Mutations in a Minibinder Against a Chloroflexota Response Regulator

A tyrosine on a target helix marks the site studied here, beside a second tyrosine and near a proline-phenylalanine-alanine loop. The target is a DNA-binding response regulator from Chloroflexota, possibly a single domain of it. All structures and binding changes are computed, and none is measured in the laboratory.

Target sequence: MLNQKLLIIEDEINLQNALKYYFEHENYIVDTANDGEMGLSKARSVDPSIIILDLMLPKLDGLEFCRLFRIESDIPIIMLTAKGSETDKVLGLEIGADDYLVKPFAMRELLARVRALLRRKSNNNHKYLISENLKINLDSHITNLDDKKVKLSPKEFLLLKLLMKNKGKVLNRNFILDHIWGRNYIGDNRTVDVHIRWIRKKIESGTERIITIRGVGYRFEK

Starting binder, 63 residues: MTATERAFLQNFFTWLGSALRELASGKLSGEERRALERSIREEAEMYAAAYVEIMKLDARRRQ

Here is the predicted structure of the unmutated complex.
């Protein structure tokens, strides 16, 4: 069995070290970050199977981490919360965290929650995003419309995936550009508009799916 | 002991102190109390086993 990757985002070094020790001895490949900005960078580059996220982080706090990362990924997130932080629990779950655990916590309880989320991901493998007659396979990058294969370029696929994962939410052009072309992209942000036009030609015969929000960005509807 | 081994063992005492205070609070239902008592037992067994293994490793490092 391949060892699962686990990312710990925690600024308190003693707790970070305790978690690292524990999960390594539970046969996980563990990576760590001591602030939200490094955490976000590593979540993108390491591609962990699950994230343990302390909400009280320097630089980029944990709620903002969840908001930003959930737009691009469904990797399970368990929040570590402070006692008495009911508002943070509710907000974190609403913006996309999968579970929470109040500090201080039993290590075995955290492990049980990690295992449950990894089981759910495996058993409920959502390797497809489906909207009416449009279906994309997240593993193979195959796109089907009415069960007929539609050829998308790599950037077209990633853009469609990003929009479908955020169905109903307006994504602005700069956000799309950063996530699909990268933060180091220095070209014209109108490349987003061009790719949207290309996607529309391929998937919107008779059905409006992507809505332009003038002056703001794009929203996937159906 | 390494820094991660020490941190792991120290975490038990932090958690146990909190668990014992919660038991003493009088705020737990009978079911909640029994669950926490079981958790204390299970965590203690795990940490005791880990302590023994860490001490064996520490002894080898000194040789």
């Amino acid at each position: 069995m391949l060892n699962q990757k686990l990312l710990i985002i925690e600024d308190e070094i003693n707790l970070q070290n305790a978690l690292k020790y524990y999960f390594e001895h539970e046969n996980y490949i563990v990576d760590t970050a001591n602030d939200g900005e490094m955490g976000l960078s590593k979540a993108r580059s390491v591609d962990p199977s699950i994230i343990i996220l302390d909400l009280m982080l320097p630089k980029l706090d944990g709620l903002e981490f969840c908001r930003l990362f959930r737009i691009e990924s469904d990797i399970p997130i368990i929040m570590l919360t402070a006692k008495g932080s009911e508002t943070d629990k509710v907000l974190g779950l609403e913006i996309g965290a999968d579970d929470y655990l109040v500090k201080p916590f039993a290590m075995r309880e955290l492990l049980a929650r990690v295992r449950a989320l990894l089981r759910r991901k495996s058993n409920n493998n959502h390797k497809y995003l489906i909207s009416e007659n449009l279906k994309i396979n997240l593993d193979s990058h195959i796109t089907n419309l009415d069960d007929k294969k539609v050829k998308l370029s790599p950037k077209e696929f990633l853009l469609l995936k990003l929009l479908m994962k955020n169905k109903g939410k307006v994504l602005n052009r700069n956000f799309i550009l950063d996530h699909i072309w990268g933060r180091n992209y220095i070209g014209d942000n109108r490349t987003v508009d061009v790719h949207i036009r290309w996607i529309r030609k391929k998937i919107e015969s008779g059905t409006e799916r992507i809505i332009t929000i003038r002056g703001v960005g794009y929203r996937f509807e159906k | 002991m390494t820094a991660t081994e020490r941190a792991f063992l120290q975490n038990f005492f932090t958690w146990l102190g909190s668990a014992l205070r919660e038991l003493a609070s009088g705020k737990l239902s009978g079911e909640e109390r029994r669950a926490l008592e079981r958790s204390i037992r299970e965590e203690a067994e795990m940490y005791a086993a880990a302590y023994v293994e860490i001490m064996k490793l520490d002894a080898r490092r000194r040789q």

The binder meets the target with two helices. Each mutant is made from, and compared with, the best design so far, called the template. Mutated residues always belong to the binder, and the residues they touch belong to the target.

1. The first mutant has glutamate in place of Thr4, valine in place of Thr14 and phenylalanine in place of Ala50. Thr4 rests on target Asn17, while Thr14 grazes Pro104 and Ala50 grazes Tyr21. The computed result is tighter binding, and this mutant becomes the template. Glu4 adds contact with Tyr21 and a salt bridge to Lys20, though it lies near the like-charged Glu24. Phe50 meets Tyr21, Tyr22 and His25, Val14 still only grazes Pro104, and binder Phe8 gains Ala18. The salt bridge and aromatic packing may both help, but neither is isolated.

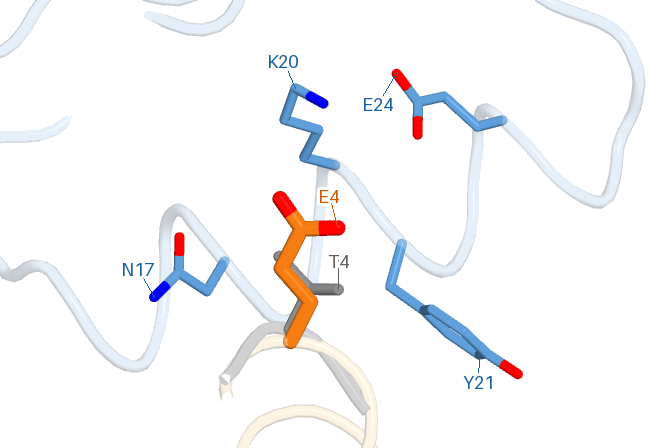
Glutamate in place of Thr4, with the old side chain gray, the new one orange, and target Asn17, Lys20, Tyr21 and Glu24 blue. These views use one predicted model apiece and draw its polar contacts as dashes; some don't hold up in repeat predictions, and the text doesn't count them.

2. Glutamate goes in place of Phe8, lysine in place of Glu43 and histidine in place of Phe50. Phe8 contacts target Ala18, Tyr21, Tyr22 and Met107; Glu43 touches Ala106 and Arg108 and hydrogen-bonds to the Met107 backbone; Phe50 covers both tyrosines and His25. Following these mutations, the modelled complex shows greatly impaired binding. No reliable placement emerges. Burying a charge and setting lysine beside Arg108 are both plausible costs.

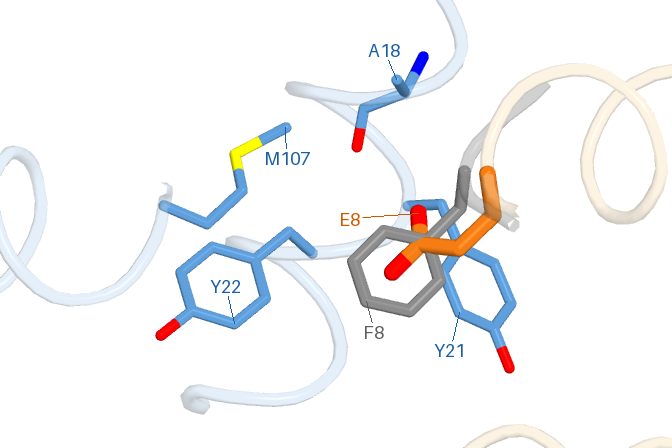
Glutamate in place of Phe8, overlaid on the template pose, with target Ala18, Tyr21, Tyr22 and Met107.

3. This mutant carries alanine in place of Glu4, glutamine in place of Ala7 and leucine in place of Val14. Glu4 pairs with target Lys20, Ala7 lies against Asn14, Asn17 and Ala18, and Val14 skims Pro104. When these are introduced into the template, predicted binding declines sharply. Gln7 hydrogen-bonds to both asparagines, but Ala4 keeps only Tyr21 and Leu14 adds nothing. Binder Asn11 loses Ala18 and Ile54 loses Tyr21, so the new bonds apparently fail to offset a looser fit.

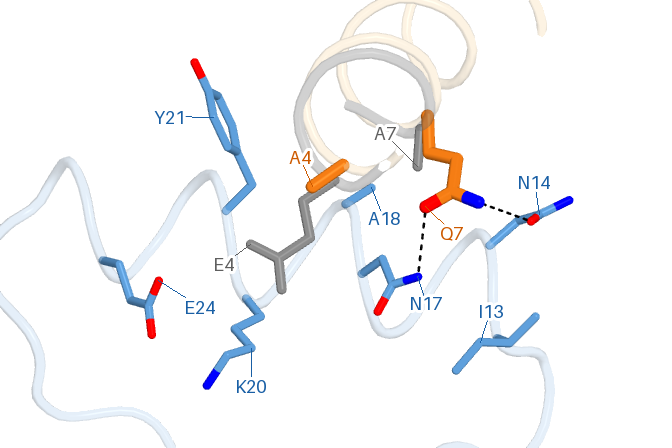
Glutamine in place of Ala7 and alanine in place of Glu4, with target residues including Asn14, Asn17, Lys20 and Tyr21.

4. Serine is placed in place of Glu5, which leans on target Tyr21. The model says this greatly weakens the interface. Ser5 still touches Tyr21, so the contacts do not explain the loss.

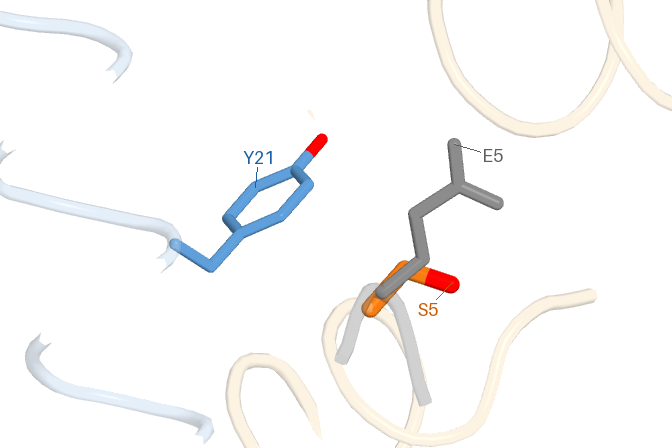
Serine in place of Glu5, with target Tyr21.

5. The mutations are tyrosine in place of Phe8, phenylalanine in place of Trp15 and glutamine in place of Glu43. Phe8 meets the target's tyrosine pair, Trp15 covers Pro104, Phe105 and Ala106, and Glu43 sits by Met107 and Arg108. The binder is predicted to end up binding far worse. Its position is unresolved. Each mutation is conservative, but an added hydroxyl, a smaller ring or a lost charge could each be responsible.

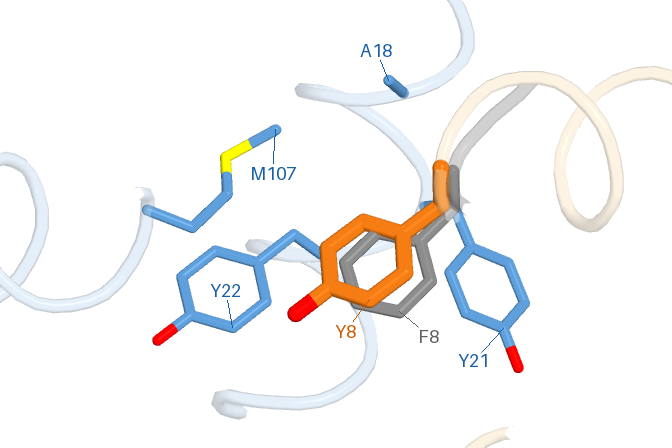
Tyrosine in place of Phe8, overlaid on the template pose, with target Ala18, Tyr21, Tyr22 and Met107.

6. Valine alone stands in place of Phe8, the ring among target Ala18, Tyr21, Tyr22 and Met107. Computed binding is much weaker, with no dependable pose. Hydrophobicity alone seems insufficient, probably because valine is too short to span these residues.

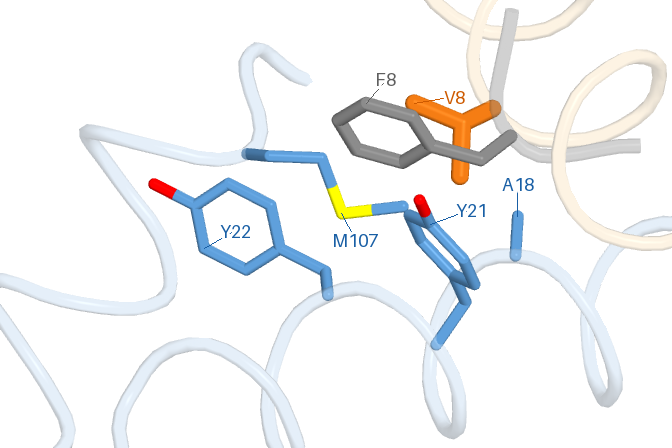
Valine in place of Phe8, with target Ala18, Tyr21, Tyr22 and Met107.

7. Tyrosine goes in place of Phe50, which touches target Tyr21, Tyr22 and His25. The modelled complex shows essentially unchanged binding, and the template keeps Phe50. Tyr50 has the same partners, suggesting that the ring does the work and the hydroxyl is merely tolerated.

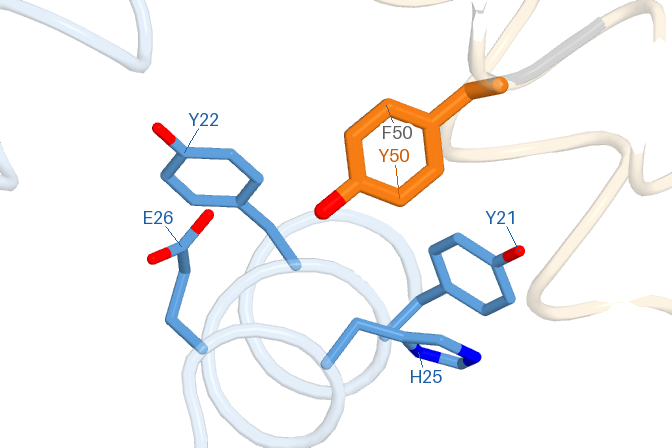
Tyrosine in place of Phe50, with target Tyr21, Tyr22, His25 and Glu26.

8. When aspartate is introduced in place of Glu5, a neighbor of target Tyr21, predicted binding declines steeply. The mutant has no trustworthy pose despite retaining the charge. Aspartate and serine are both shorter than glutamate and less favorable in helices, which may account for both results.

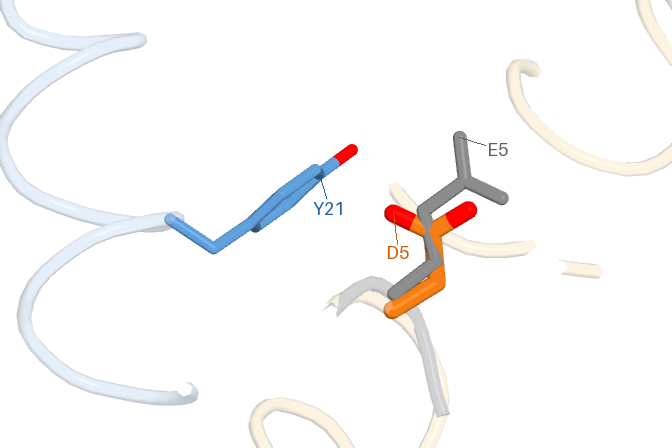
Aspartate in place of Glu5, overlaid on the template pose, with target Tyr21.

9. This mutant has lysine in place of Glu42, which forms a salt bridge with target Arg108. The model says the interface stays about as strong, and Glu42 is retained. Lys42 still touches Arg108 without the bridge. The ion pair apparently contributes little, as is common near solvent.

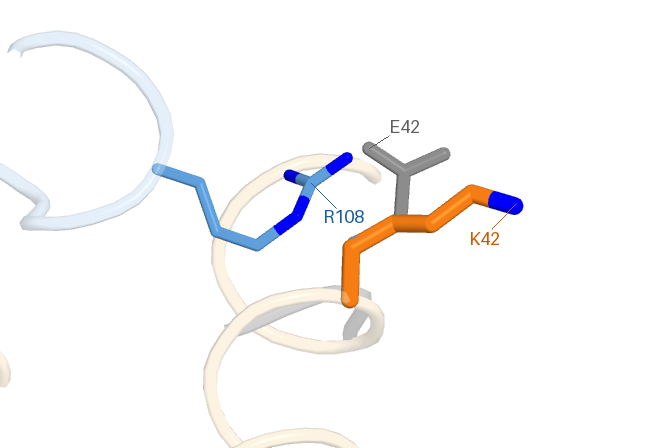
Lysine in place of Glu42, with target Arg108.

10. Tyrosine in place of Phe8 is combined with asparagine in place of Ser39 and leucine in place of Phe50. Both phenylalanines contact the target's tyrosine pair, while Ser39 brushes Ala106. The binder is expected to end up binding much worse. Tyr8 loses Ala18 and Met107, Leu50 keeps only His25, and Asn39 makes no lasting contact. Elsewhere, Glu4 leaves Tyr21, Met46 leaves Tyr22, and Glu43 loses its bond to Met107. The interface seems to loosen broadly, with no single mutation identifiable as the cause.

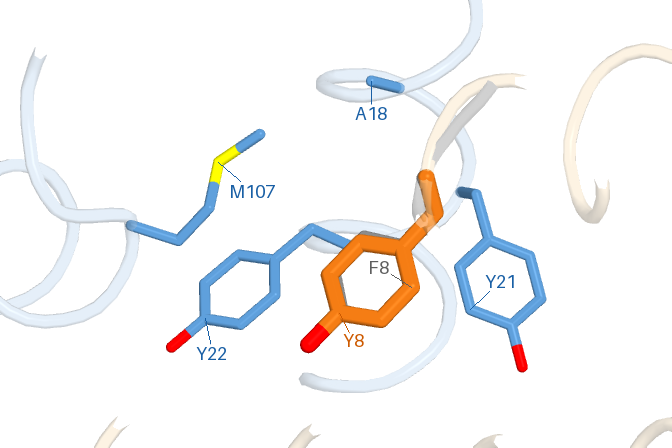
Tyrosine in place of Phe8, with target Ala18, Tyr21, Tyr22 and Met107.

11. The mutant has threonine in place of Glu4, lysine in place of Glu5 and isoleucine in place of Phe50, all three of which touch target Tyr21. The calculation gives far weaker binding and no settled pose. Losing the Lys20 partner, reversing a charge and removing a ring may all contribute.

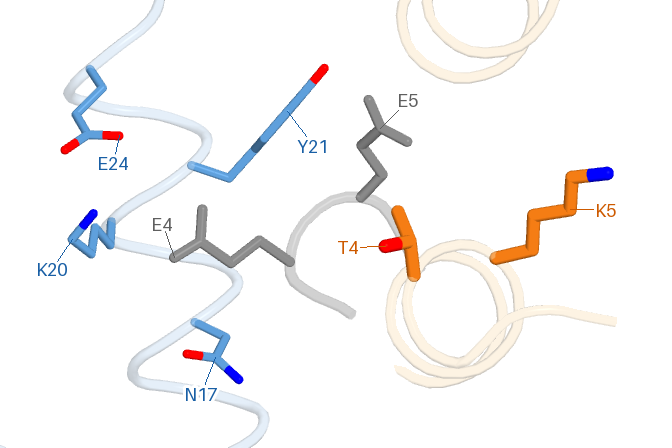
Threonine in place of Glu4 and lysine in place of Glu5, overlaid on the template pose, with target Asn17, Lys20, Tyr21 and Glu24.

12. Tyrosine goes in place of Ala7, which nestles against target Asn14, Asn17 and Ala18. The modelled complex shows impaired binding. Tyr7 touches both asparagines and hydrogen-bonds to Asn14, but loses Ala18. Binder Asn11 also leaves Ala18, and Glu4 moves away from Lys20 and Glu24. The large ring probably props the helices apart.

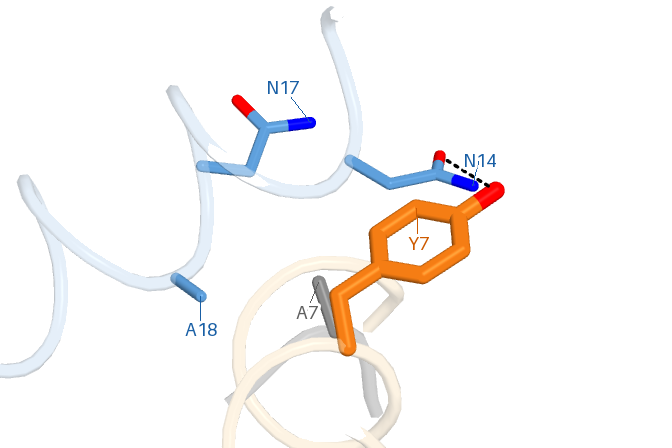
Tyrosine in place of Ala7, with target Asn14, Asn17 and Ala18.

13. The mutations are serine in place of Ala7, valine in place of Arg41 and leucine in place of Met46. Ala7 faces target Asn14, Asn17 and Ala18, Arg41 has no consistent partner, and Met46 touches Tyr22 and Arg108. With these in the template, predicted binding falls sharply. The placement is uncertain, leaving no contacts to explain the decline.

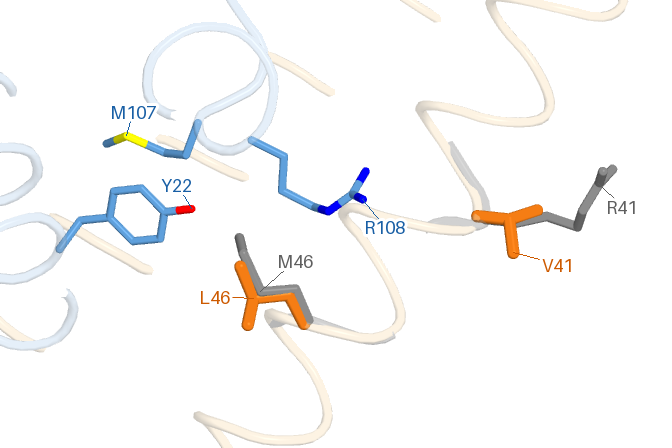
Leucine in place of Met46 and valine in place of Arg41, overlaid on the template pose, with target Tyr22, Met107 and Arg108.

14. Tryptophan stands in place of both Glu4 and Phe8, with histidine in place of Phe50. All three original residues touch target Tyr21, and Glu4 also pairs with Lys20. The model says the interface is greatly weakened, and it finds no firm pose. Crowding by two large rings is one possible cause.

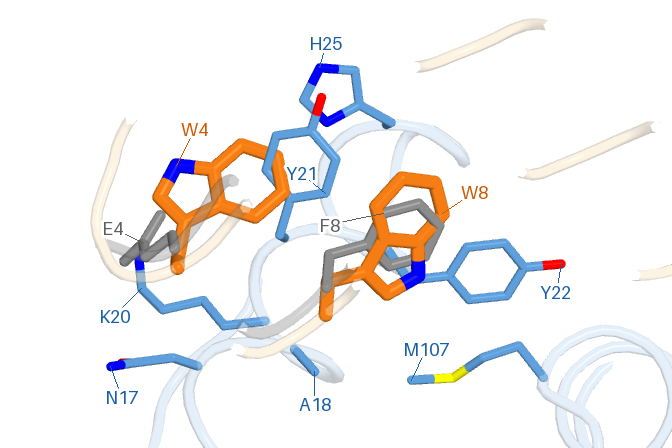
Tryptophan in place of Glu4 and Phe8, overlaid on the template pose, with target residues including Lys20, Tyr21, Tyr22 and Met107.

15. With arginine in place of Phe8, which contacts target Ala18, Tyr21, Tyr22 and Met107, the binder is predicted to bind far worse. It has no reliable position. Arginine offers the length valine lacks, but its charge likely suits this largely nonpolar patch poorly.

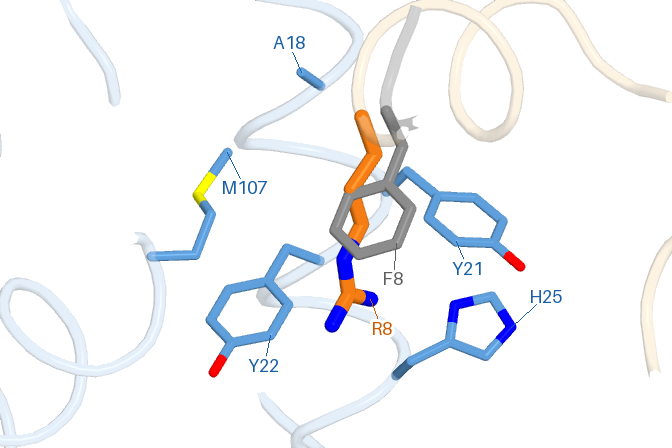
Arginine in place of Phe8, overlaid on the template pose, with target Ala18, Tyr21, Tyr22, His25 and Met107.

16. This mutant carries arginine in place of Glu4, aspartate in place of Phe8 and leucine in place of Ile54. All three original residues border target Tyr21. Computed binding is much weaker, and the pose is undetermined. Arg4 could repel Lys20 and Asp8 could bury a charge, but the effects cannot be separated.

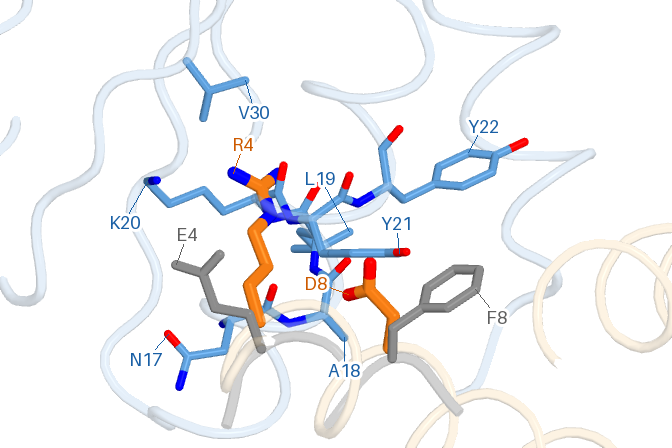
Arginine in place of Glu4 and aspartate in place of Phe8, overlaid on the template pose, with target residues including Ala18, Lys20, Tyr21 and Tyr22.

17. Proline goes in place of Asn11, alanine in place of Glu43 and phenylalanine in place of Ile54. These positions touch target Ala18, the stretch from Ala106 to Arg108, and Tyr21, respectively. The modelled complex shows severely impaired binding, with no credible pose. Proline may kink the first helix, and Ala43 cannot make glutamate's side-chain hydrogen bond.

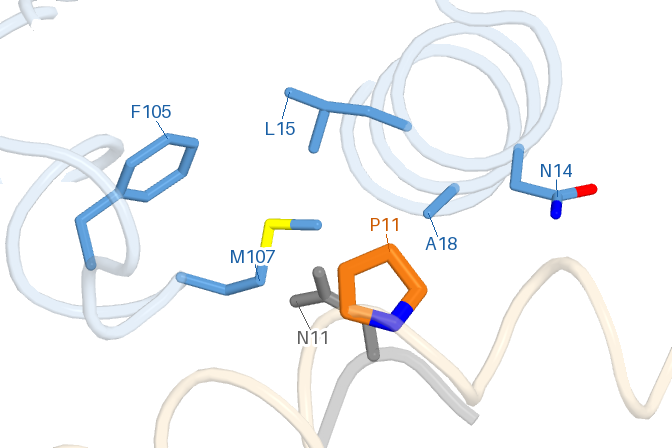
Proline in place of Asn11, overlaid on the template pose, with target Asn14, Leu15, Ala18, Phe105 and Met107.

18. When tryptophan is introduced in place of Asn11, whose only partner is target Ala18, predicted binding improves, and the mutation is kept. Trp11 lies against Leu15, Pro104, Phe105 and Met107 and hydrogen-bonds to the Phe105 backbone. Binder Val14 now settles on Pro104. The indole appears to fill a hydrophobic space that asparagine leaves open, while its NH supplies the bond.

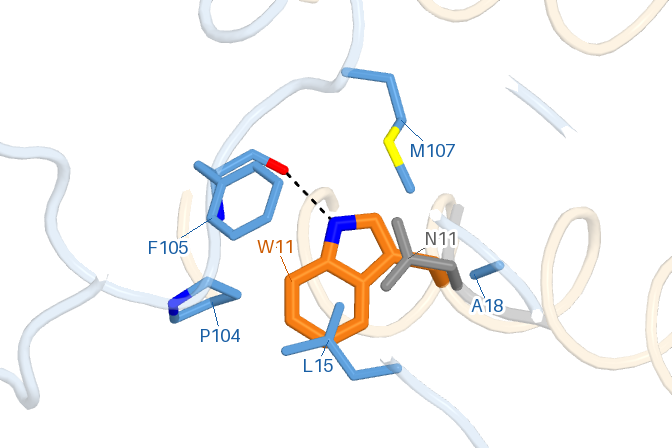
Tryptophan in place of Asn11, with target Leu15, Ala18, Pro104, Phe105 and Met107.

Mutant 18 is the best design overall, differing from the start by Glu4, Trp11, Val14 and Phe50. Its predicted binding is far better than that of the starting binder, and its interface is modelled with confidence.

Final binder: MTAEERAFLQWFFVWLGSALRELASGKLSGEERRALERSIREEAEMYAAFYVEIMKLDARRRQ

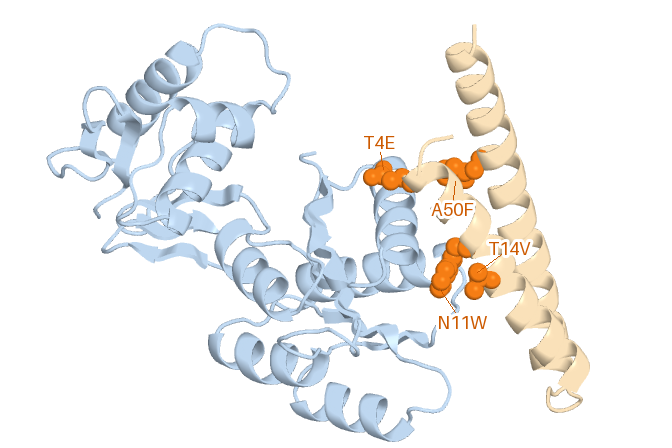
The final complex, with the target pale blue, the binder pale orange, and side chains that differ from the start as orange spheres.

Against this target, the predictions favor aromatic side chains at the center of the interface: phenylalanine at binder position 8 against the tyrosine pair and Met107, tryptophan at 11 against Leu15 and the loop, and phenylalanine or tyrosine at 50 beside Tyr21, Tyr22 and His25. They also favor alanine at 7, close to the target helix, and glutamate at 5, beside Tyr21.

The best design further uses binder Glu4 at target Lys20, Val14 and Trp15 on the loop, Glu43 at the Met107 and Arg108 backbone, and Met46 and Ile54 on the tyrosines, although none of these is tested alone. Position 42 tolerates charge reversal. The predictions argue against a small or charged residue at 8, shortening at 5, and bulk at 7, even when that bulk brings a new hydrogen bond.